# Nanobody variants against a TrkA family potassium uptake protein

Target, a TrkA family potassium uptake protein from a Dehalococcoidia bacterium: MVLTDRPILGPKHILIVGSGELGATTAKALVDQGNTVHVLDRTPGAFDRLPSGAVEEQRIIPVVGDGTSHDDLVRAGIREVDVFMSTMRNDSDNILSAQVAKHEFNVDVVVCRVDDPDLQSMYEELGLITIGATSLLVEVAVQTATA

Starting nanobody, numbered sequentially along the chain: QVQLVESGGGLVQPGGSLRLSCAASGSTLKVLLSGWYRQAPGKQRELVAHIFSSGITYYADSVKGRFTISRDNAKNTVYLQMNSLKPEDTAVYYCNEIRGYDDPDDYDGGGSEMSWGQGTQVTVSS

Here is the predicted structure of the unmutated complex.
Amino acid sequence: MVLTDRPILGPKHILIVGSGELGATTAKALVDQGNTVHVLDRTPGAFDRLPSGAVEEQRIIPVVGDGTSHDDLVRAGIREVDVFMSTMRNDSDNILSAQVAKHEFNVDVVVCRVDDPDLQSMYEELGLITIGATSLLVEVAVQTATA
Amino acid sequence: QVQLVESGGGLVQPGGSLRLSCAASGSTLKVLLSGWYRQAPGKQRELVAHIFSSGITYYADSVKGRFTISRDNAKNTVYLQMNSLKPEDTAVYYCNEIRGYDDPDDYDGGGSEMSWGQGTQVTVSS
Repeated sequence: MVLTDRPILGPKHILIVGSGELGATTAKALVDQGNTVHVLDRTPGAFDRLPSGAVEEQRIIPVVGDGTSHDDLVRAGIREVDVFMSTMRNDSDNILSAQVAKHEFNVDVVVCRVDDPDLQSMYEELGLITIGATSLLVEVAVQTATA
Repeated sequence: QVQLVESGGGLVQPGGSLRLSCAASGSTLKVLLSGWYRQAPGKQRELVAHIFSSGITYYADSVKGRFTISRDNAKNTVYLQMNSLKPEDTAVYYCNEIRGYDDPDDYDGGGSEMSWGQGTQVTVSS
């Protein structure tokens, strides 16, 4: 193996829409891996969930705005990110913002929370990368209970 | 509750044209995304075209250059102009919309509502 044949992957720039428990916890994990994370939420108080040190050091950049708004996504840096994640509670909002990220801004990796299992199945068939919080919890709980 | 009604499907010869319409009723919410999807028998549903509220469009590679999506906000209608039709375009075509839901008490980033039409058949056959 020749070391010079492997690309060196640098830190990623990530936009997360939603600073609820899922979004904030994900932002913390990604920053701990050395990434830069922008977090967009309509509610400034939602940013209280973010680790204050990472925010002070500008490793997490909170942006107040609407994750379904084209202009607010641009202000949050969607043109500059490698990864987009929608983690809001409304499935429609998550699907809309993910479609904008994928088809309007051509973001390399687009992940979309979809909690309704029927919607998740439909959008997986349409080629979106989806995360279902309920189905993931059930899968892990069953595996844990029967391990 | 938004109701979407497609029209304009039918039987057409290869090389022909059709214009699909999708009329929306029952909502005053702002349209954020309009789209056309299709499903041929025995195949998965696929995205054909989107038009975002910004006016930016997206087309599947299989239809690029032949199909044009447009929207008339005054008529609350989205269109799909389909030119140079091929037998492989035969499918049921579905209209889809996402509209902004004006709920001032929603802390999770606002509200939107997704709606689907019932579909219109397009058949391209010699």

All structures and effects described here come from computation, and none has been measured experimentally.

## 1. His50Arg/Asp108Trp

His50Arg/Asp108Trp is predicted to bind far worse than the starting design, which remains the template for further replacements. The binder's His50, in CDR2, rests against target Gln99, while Asp108 in CDR3 has no persistent partner. The variant cannot be placed reliably on the target, so the loss cannot be traced to either replacement.

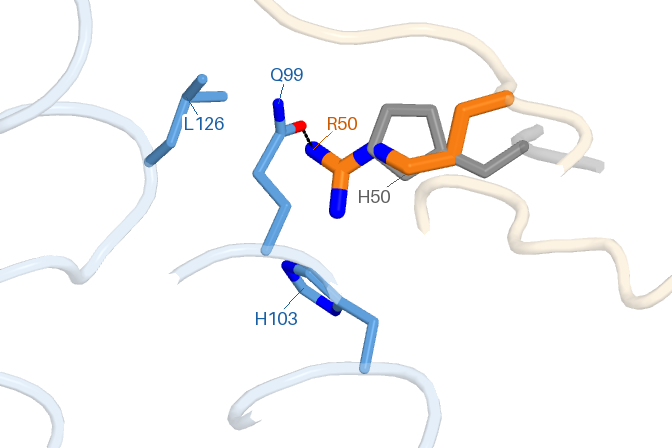
His50Arg near target Gln99, His103 and Leu126, with the old side chain in gray, the new one in orange and target residues in blue. These views use one predicted model apiece and draw its polar contacts as dashes; the text goes by what most predictions agree on, which may be fewer bonds.

## 2. Gly111Asn/Met114His

Gly111Asn/Met114His brings a large predicted loss and is discarded. In the template's CDR3, Gly111 grazes target Asn90 and Asp93, and Met114 lies against target Ile95 and Tyr123. A polar imidazole may suit that hydrophobic patch poorly, but the variant has no dependable pose, and the asparagine could also be responsible.

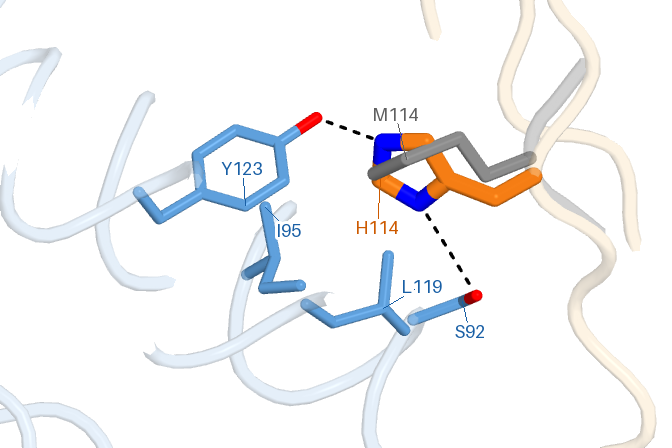
Met114His beside target Ser92, Ile95, Leu119 and Tyr123.

## 3. Tyr107Gln/Met114Leu

Tyr107Gln/Met114Leu ranks about level with the template and is not adopted. Leucine preserves methionine's contacts with target Ile95 and Tyr123, suggesting that another aliphatic side chain of similar size can serve here. In CDR3, Gln107 forms a hydrogen bond to target Arg42 where tyrosine had no stable contact, yet the pair yields no net benefit.

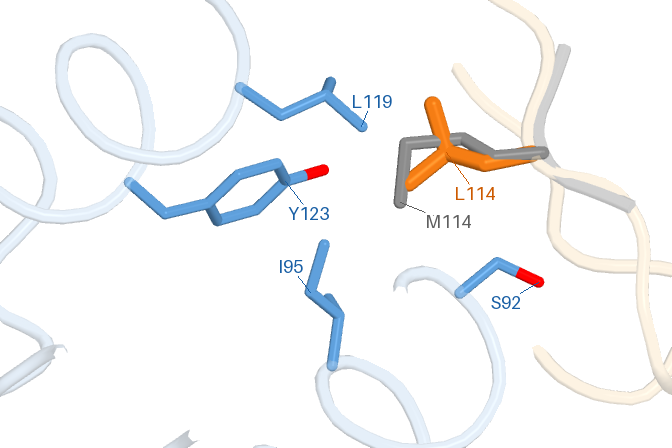
Met114Leu beside target Ser92, Ile95, Leu119 and Tyr123.

## 4. Tyr107His/Gly109Ser

Tyr107His/Gly109Ser is predicted to bind better and becomes the template. His107 comes within marginal reach of target Arg42, while the neighboring CDR3 position 109 gives up its faint contact with the same residue. These small shifts do not explain the gain. Serine may restrict the loop's flexibility relative to glycine, but neither replacement is tested alone.

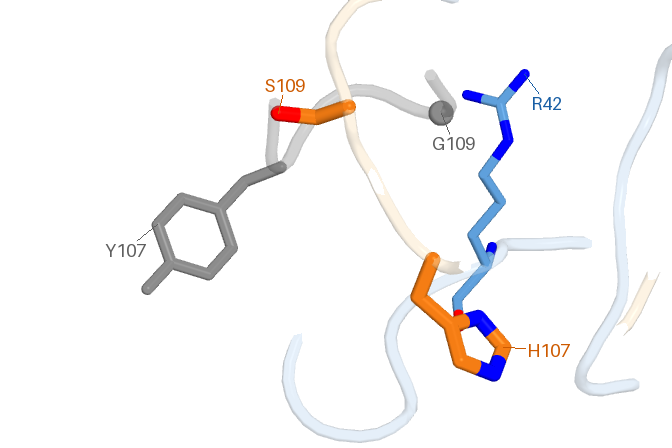
Tyr107His/Gly109Ser near target Arg42, with the old binder superimposed on the new pose.

## 5. Leu32Trp/Gly111Asn

By the model, Leu32Trp/Gly111Asn is much less likely to bind, and the template stands. Trp32 in CDR1 meets target Leu96 as leucine did, and Asn111 only brushes target Asn90 and Asp93, so the contacts leave the loss unexplained. Gly111Asn also features in the large loss of trial 2, which casts suspicion on it without clearing the tryptophan.

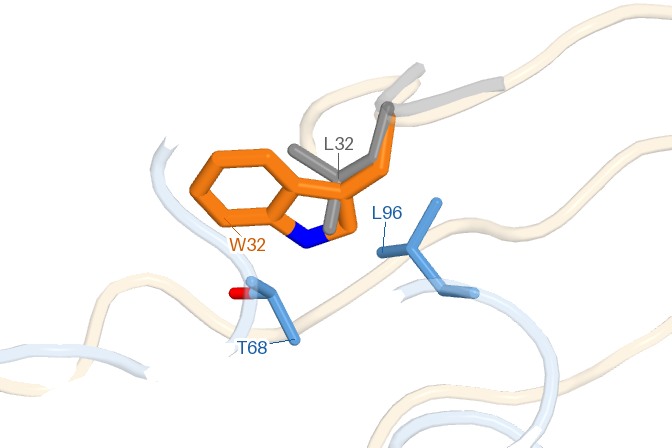
Leu32Trp near target Thr68 and Leu96.

## 6. Tyr101Glu/Ser112Gly

Tyr101Glu/Ser112Gly is computed to be strongly unfavorable and is dropped. The binder's Ser112, in CDR3, hydrogen bonds to target Ser92 and Asp93 at the start of a helix. Glycine retains the backbone bonds to target Asn90 and Asp93 but loses those of the hydroxyl, a plausible cause. Position 101 stays out of steady contact, although its new charge could act indirectly.

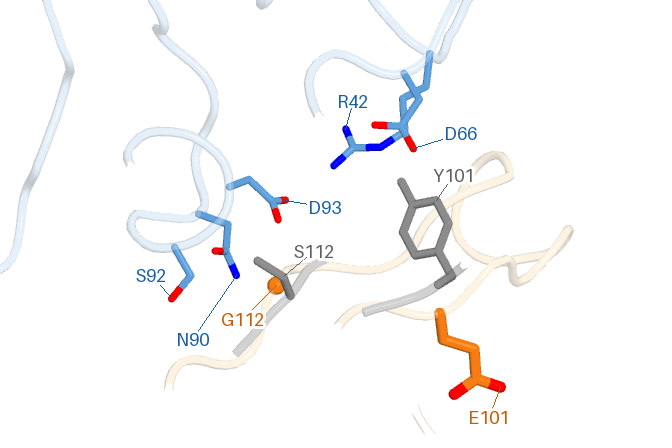
Ser112Gly and Tyr101Glu with target Arg42, Asp66, Asn90, Ser92 and Asp93.

## 7. Tyr101Arg/Met114Trp

Tyr101Arg/Met114Trp ranks far worse than the template, which is retained. No reliable complex emerges for the variant. The binder's Tyr101 has no regular partner to lose, whereas Met114 sits against target Ile95 and Tyr123, where a rigid indole may be too large. A contribution from the arginine cannot be excluded.

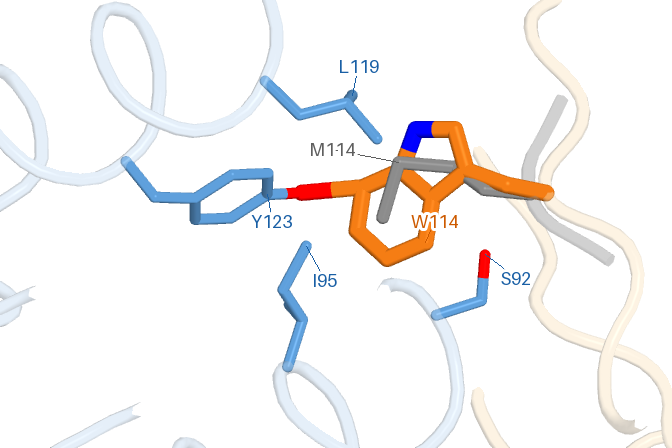
Met114Trp beside target Ser92, Ile95, Leu119 and Tyr123.

## 8. Leu32Ile/Gly111Leu

Leu32Ile/Gly111Leu gives a predicted loss and is not kept. Ile32 still touches target Leu96, and Leu111 reaches target Arg42 and Asp66 while its backbone bonds to Asp93. Elsewhere, binder Leu47 takes over from Tyr37 against target Leu126, Leu33 leaves target Gln99, and Ser112 loses its backbone bond to target Asn90. The new contacts may come at the cost of shifting the established interface.

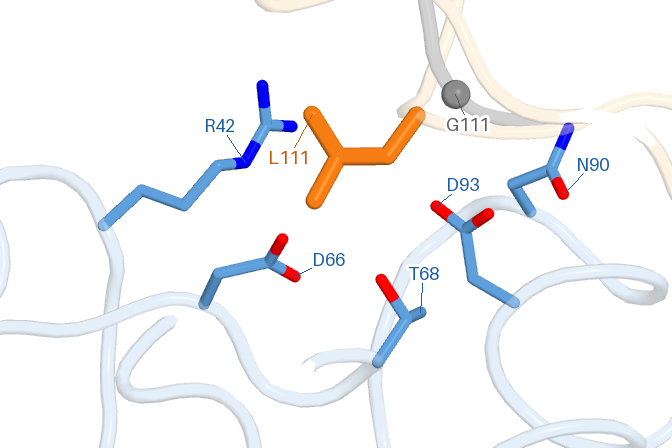
Gly111Leu among target Arg42, Asp66, Thr68, Asn90 and Asp93.

## 9. Leu33Arg/Phe52Lys

Leu33Arg/Phe52Lys is predicted to bind much worse, leaving the template unchanged. The binder's Leu33 (CDR1) and Phe52 (CDR2) together cover Leu96, Gln99 and Val100 on one target helix. Placing charged groups on this largely nonpolar face probably carries a desolvation cost, though the variant's position is too uncertain to show it.

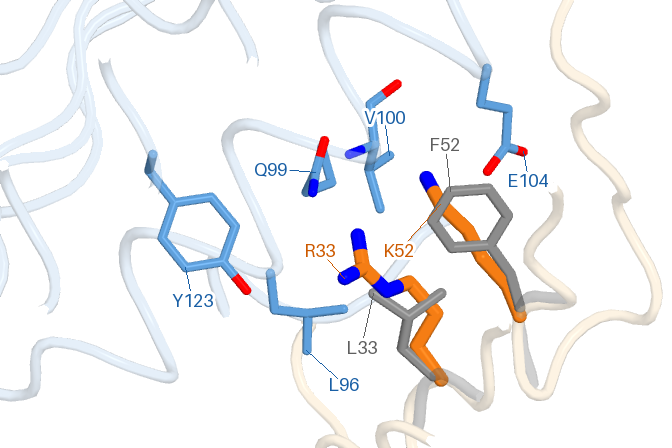
Phe52Lys and Leu33Arg laid onto the template's pose, with target Leu96, Gln99, Val100, Glu104 and Tyr123.

## 10. Leu32Met/Ile98Val

The model finds Leu32Met/Ile98Val less likely to bind, and it is set aside. Both new side chains, in CDR1 and CDR3 respectively, keep contact with target Leu96, and binder Ser54 even gains a hydrogen bond to target Glu104. The shorter valine might cover Leu96 less fully, but the contacts offer no clear explanation.

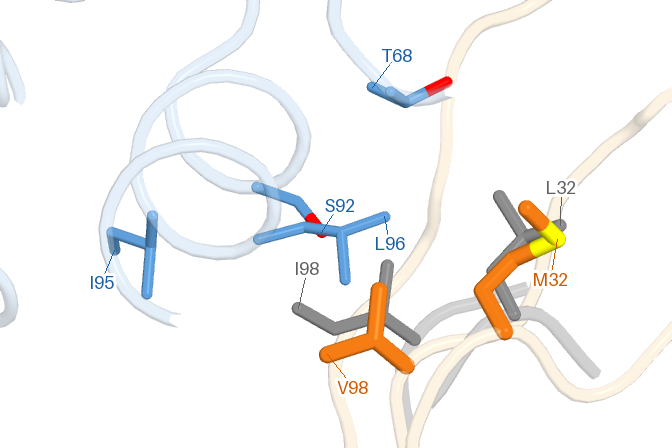
Ile98Val and Leu32Met with target Thr68, Ser92, Ile95 and Leu96.

## 11. His107Trp/Ser112Asn

A large predicted loss follows His107Trp/Ser112Asn, so the template is kept. The binder's His107 is peripheral, just reaching target Arg42, whereas Ser112 is tightly hydrogen bonded around target Asp93. Asparagine is polar but may be too long to reproduce serine's geometry. Without a trustworthy pose, its effect cannot be separated from the tryptophan's.

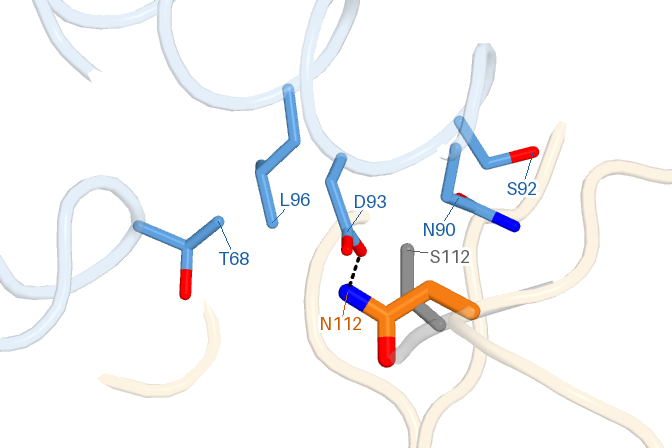
Ser112Asn with target Thr68, Asn90, Ser92, Asp93 and Leu96.

## 12. Leu32Arg/Tyr101Phe

Leu32Arg/Tyr101Phe is computed to be roughly neutral and does not displace the template. Arg32 keeps the contact with target Leu96 and extends to hydrogen bond with the side chain and backbone of target Thr68. Phe101 remains unengaged, and binder Tyr37 loses contact with target Leu126. Position 32 apparently tolerates a charge that can reach a polar partner.

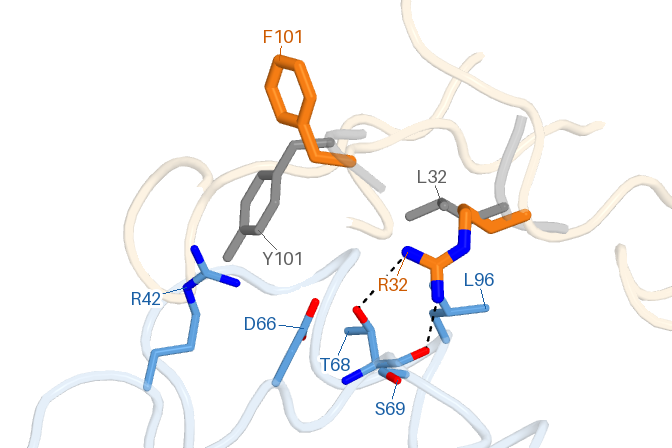
Leu32Arg and Tyr101Phe with target Arg42, Asp66, Thr68, Ser69 and Leu96.

## 13. Phe52Leu/Gly111Val

Phe52Leu/Gly111Val ranks worse and is not carried forward. Leu52 holds on to target Val100 but no longer reaches Gln99, suggesting that the broad aromatic ring covers this helix better. Val111 stays at the fringe of target Asn90 and Asp93. Every variant lacking Gly111 ranks worse, so either replacement may contribute.

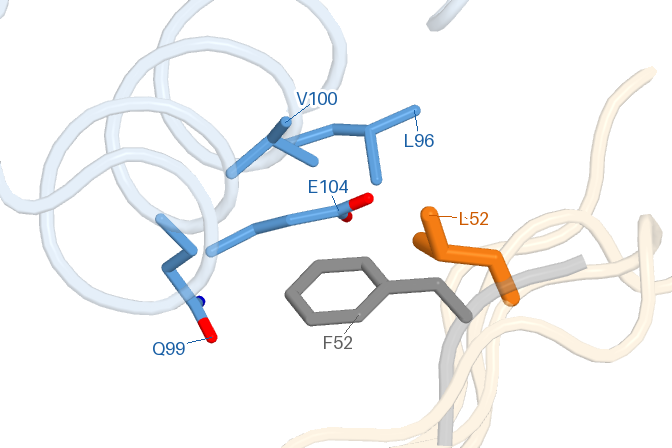
Phe52Leu against target Leu96, Gln99, Val100 and Glu104.

## 14. Leu33Phe/Tyr58Ile

Leu33Phe/Tyr58Ile is computed to be unfavorable, and the template stays. Phe33 touches target Leu96 but loses Gln99, as does binder His50, possibly because the larger ring disturbs the fit. In CDR2, Ile58 still meets target His103, though without an aromatic face to present to it. Either change could underlie the loss.

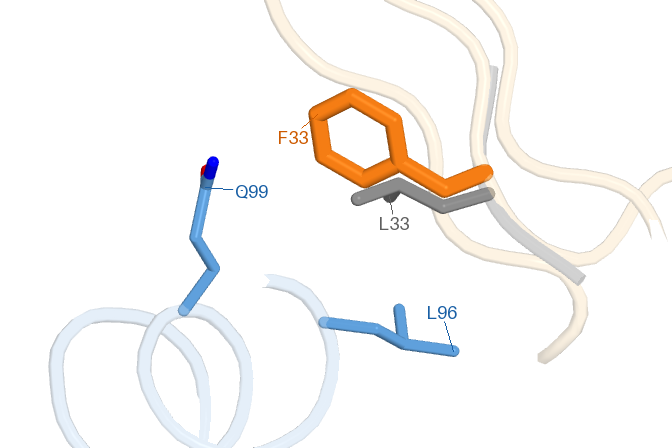
Leu33Phe against target Leu96 and Gln99.

## 15. Asp108Asn/Ser112Val

Asp108Asn/Ser112Val is predicted to bind worse and is discarded. Val112 nestles against target Thr68, Ser92 and Asp93, but retains only its backbone hydrogen bond to Asp93. Asn108 skims target Arg42, and binder Phe52 and Ser54 newly engage target Glu104. The added contacts seemingly fail to compensate for the missing hydroxyl, although removing the charge at 108 may also matter.

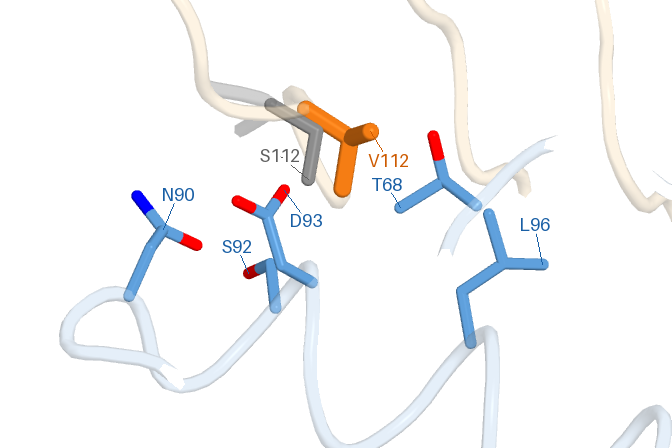
Ser112Val with target Thr68, Asn90, Ser92, Asp93 and Leu96.

## 16. Ile56Val/Ser112Thr

Ile56Val/Ser112Thr produces a predicted gain and becomes the template. Thr112 loses the backbone bond to target Asn90 but keeps the hydrogen bonds to Ser92 and Asp93 and adds contact with Thr68. It plausibly combines serine's hydroxyl with valine's packing, though it is not tested alone. In CDR2, Val56 stays against target Glu104, which binder Phe52 and Ser54 also engage, as they do in the unfavorable trial 15.

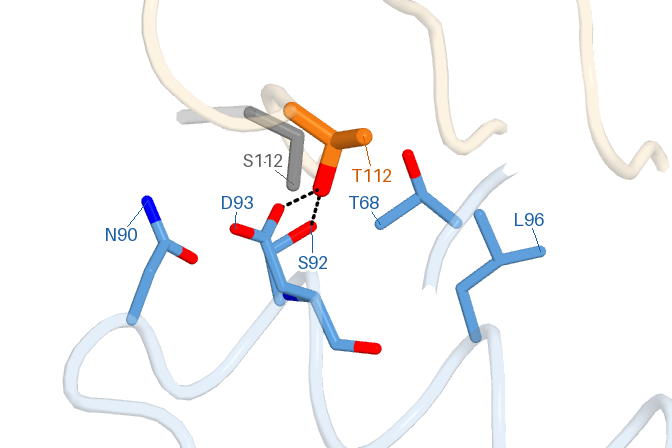
Ser112Thr with target Thr68, Asn90, Ser92, Asp93 and Leu96.

## 17. His50Trp/Thr112Phe

His50Trp/Thr112Phe is far less likely to bind, by the model, and is not adopted. The binder takes a different pose, with Trp50 against target Gln99, His103 and Leu128, and Phe112 against target Asp116, Leu119 and Met122. The hydrogen bonds from position 112 to target Ser92 and Asp93 vanish, suggesting that the original arrangement cannot accommodate one or both bulky rings.

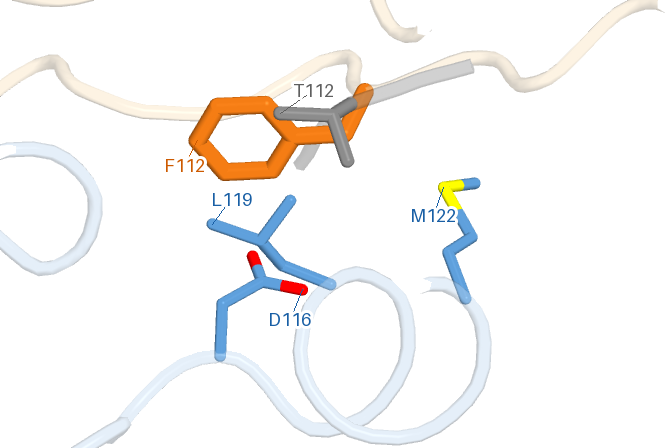
Thr112Phe near target Asp116, Leu119 and Met122, with the old binder superimposed on the new pose.

## 18. Val56Asn/His107Tyr

Val56Asn/His107Tyr ranks better and is carried forward. Asn56 keeps the contact with target Glu104 and adds a hydrogen bond, its amide being a natural donor for a carboxylate. The restored Tyr107 lies against target Arg42, with which histidine has no lasting contact in this template, and may allow a cation–π interaction. The gain could come from either or both.

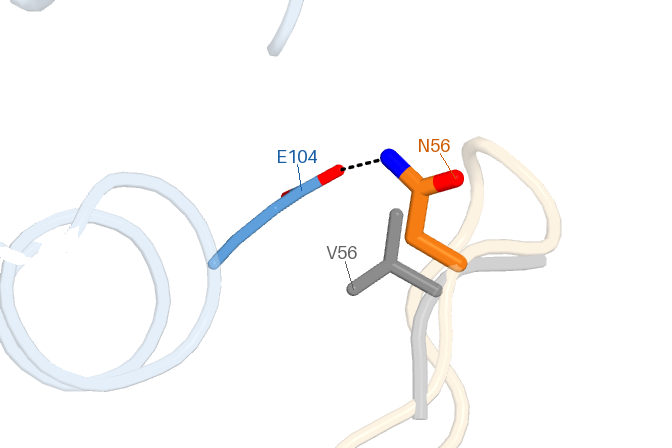
Val56Asn beside target Glu104.

## Final design and target preferences

The design from trial 18 is the best overall, and is predicted to bind far better than the start, with a confidently modelled interface. Its net replacements are Ile56Asn/Gly109Ser/Ser112Thr.

Final nanobody: QVQLVESGGGLVQPGGSLRLSCAASGSTLKVLLSGWYRQAPGKQRELVAHIFSSGNTYYADSVKGRFTISRDNAKNTVYLQMNSLKPEDTAVYYCNEIRGYDDPDDYDSGGTEMSWGQGTQVTVSS

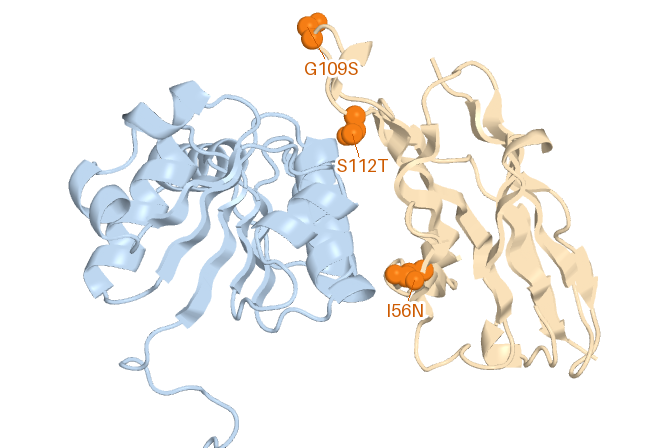
The final complex, with the target in pale blue, the binder in pale orange and side chains that differ from the start as orange spheres.

The predictions favor a binder that follows the target helix from Ser92 to Glu104, with polar partners at its ends and nonpolar cover between. At the Ser92/Asp93 end, they favor a small hydroxyl side chain at binder position 112, with threonine also reaching target Thr68. At the other end, binder Asn56 and Ser54 offer hydrogen bonds to target Glu104.

Between these, binder Leu32, Leu33, Ile98, His50, Phe52 and Tyr58 cover target Leu96, Gln99, Val100 and His103. Methionine or leucine at binder position 114 suits target Ile95 and Tyr123. The unaltered framework residues Tyr37, Arg45 and Trp116 extend the interface to target Met122 and Leu126, while binder Tyr107 meets Arg42 at the edge.

Because replacements are made in pairs, the cautions are inferences. The predictions argue against removing the hydroxyl at binder position 112, replacing Gly111, placing charges at 33 and 52, or adding bulky side chains at 50, 112 and 114. Extra hydrogen bonds or contacts alone do not ensure a predicted gain.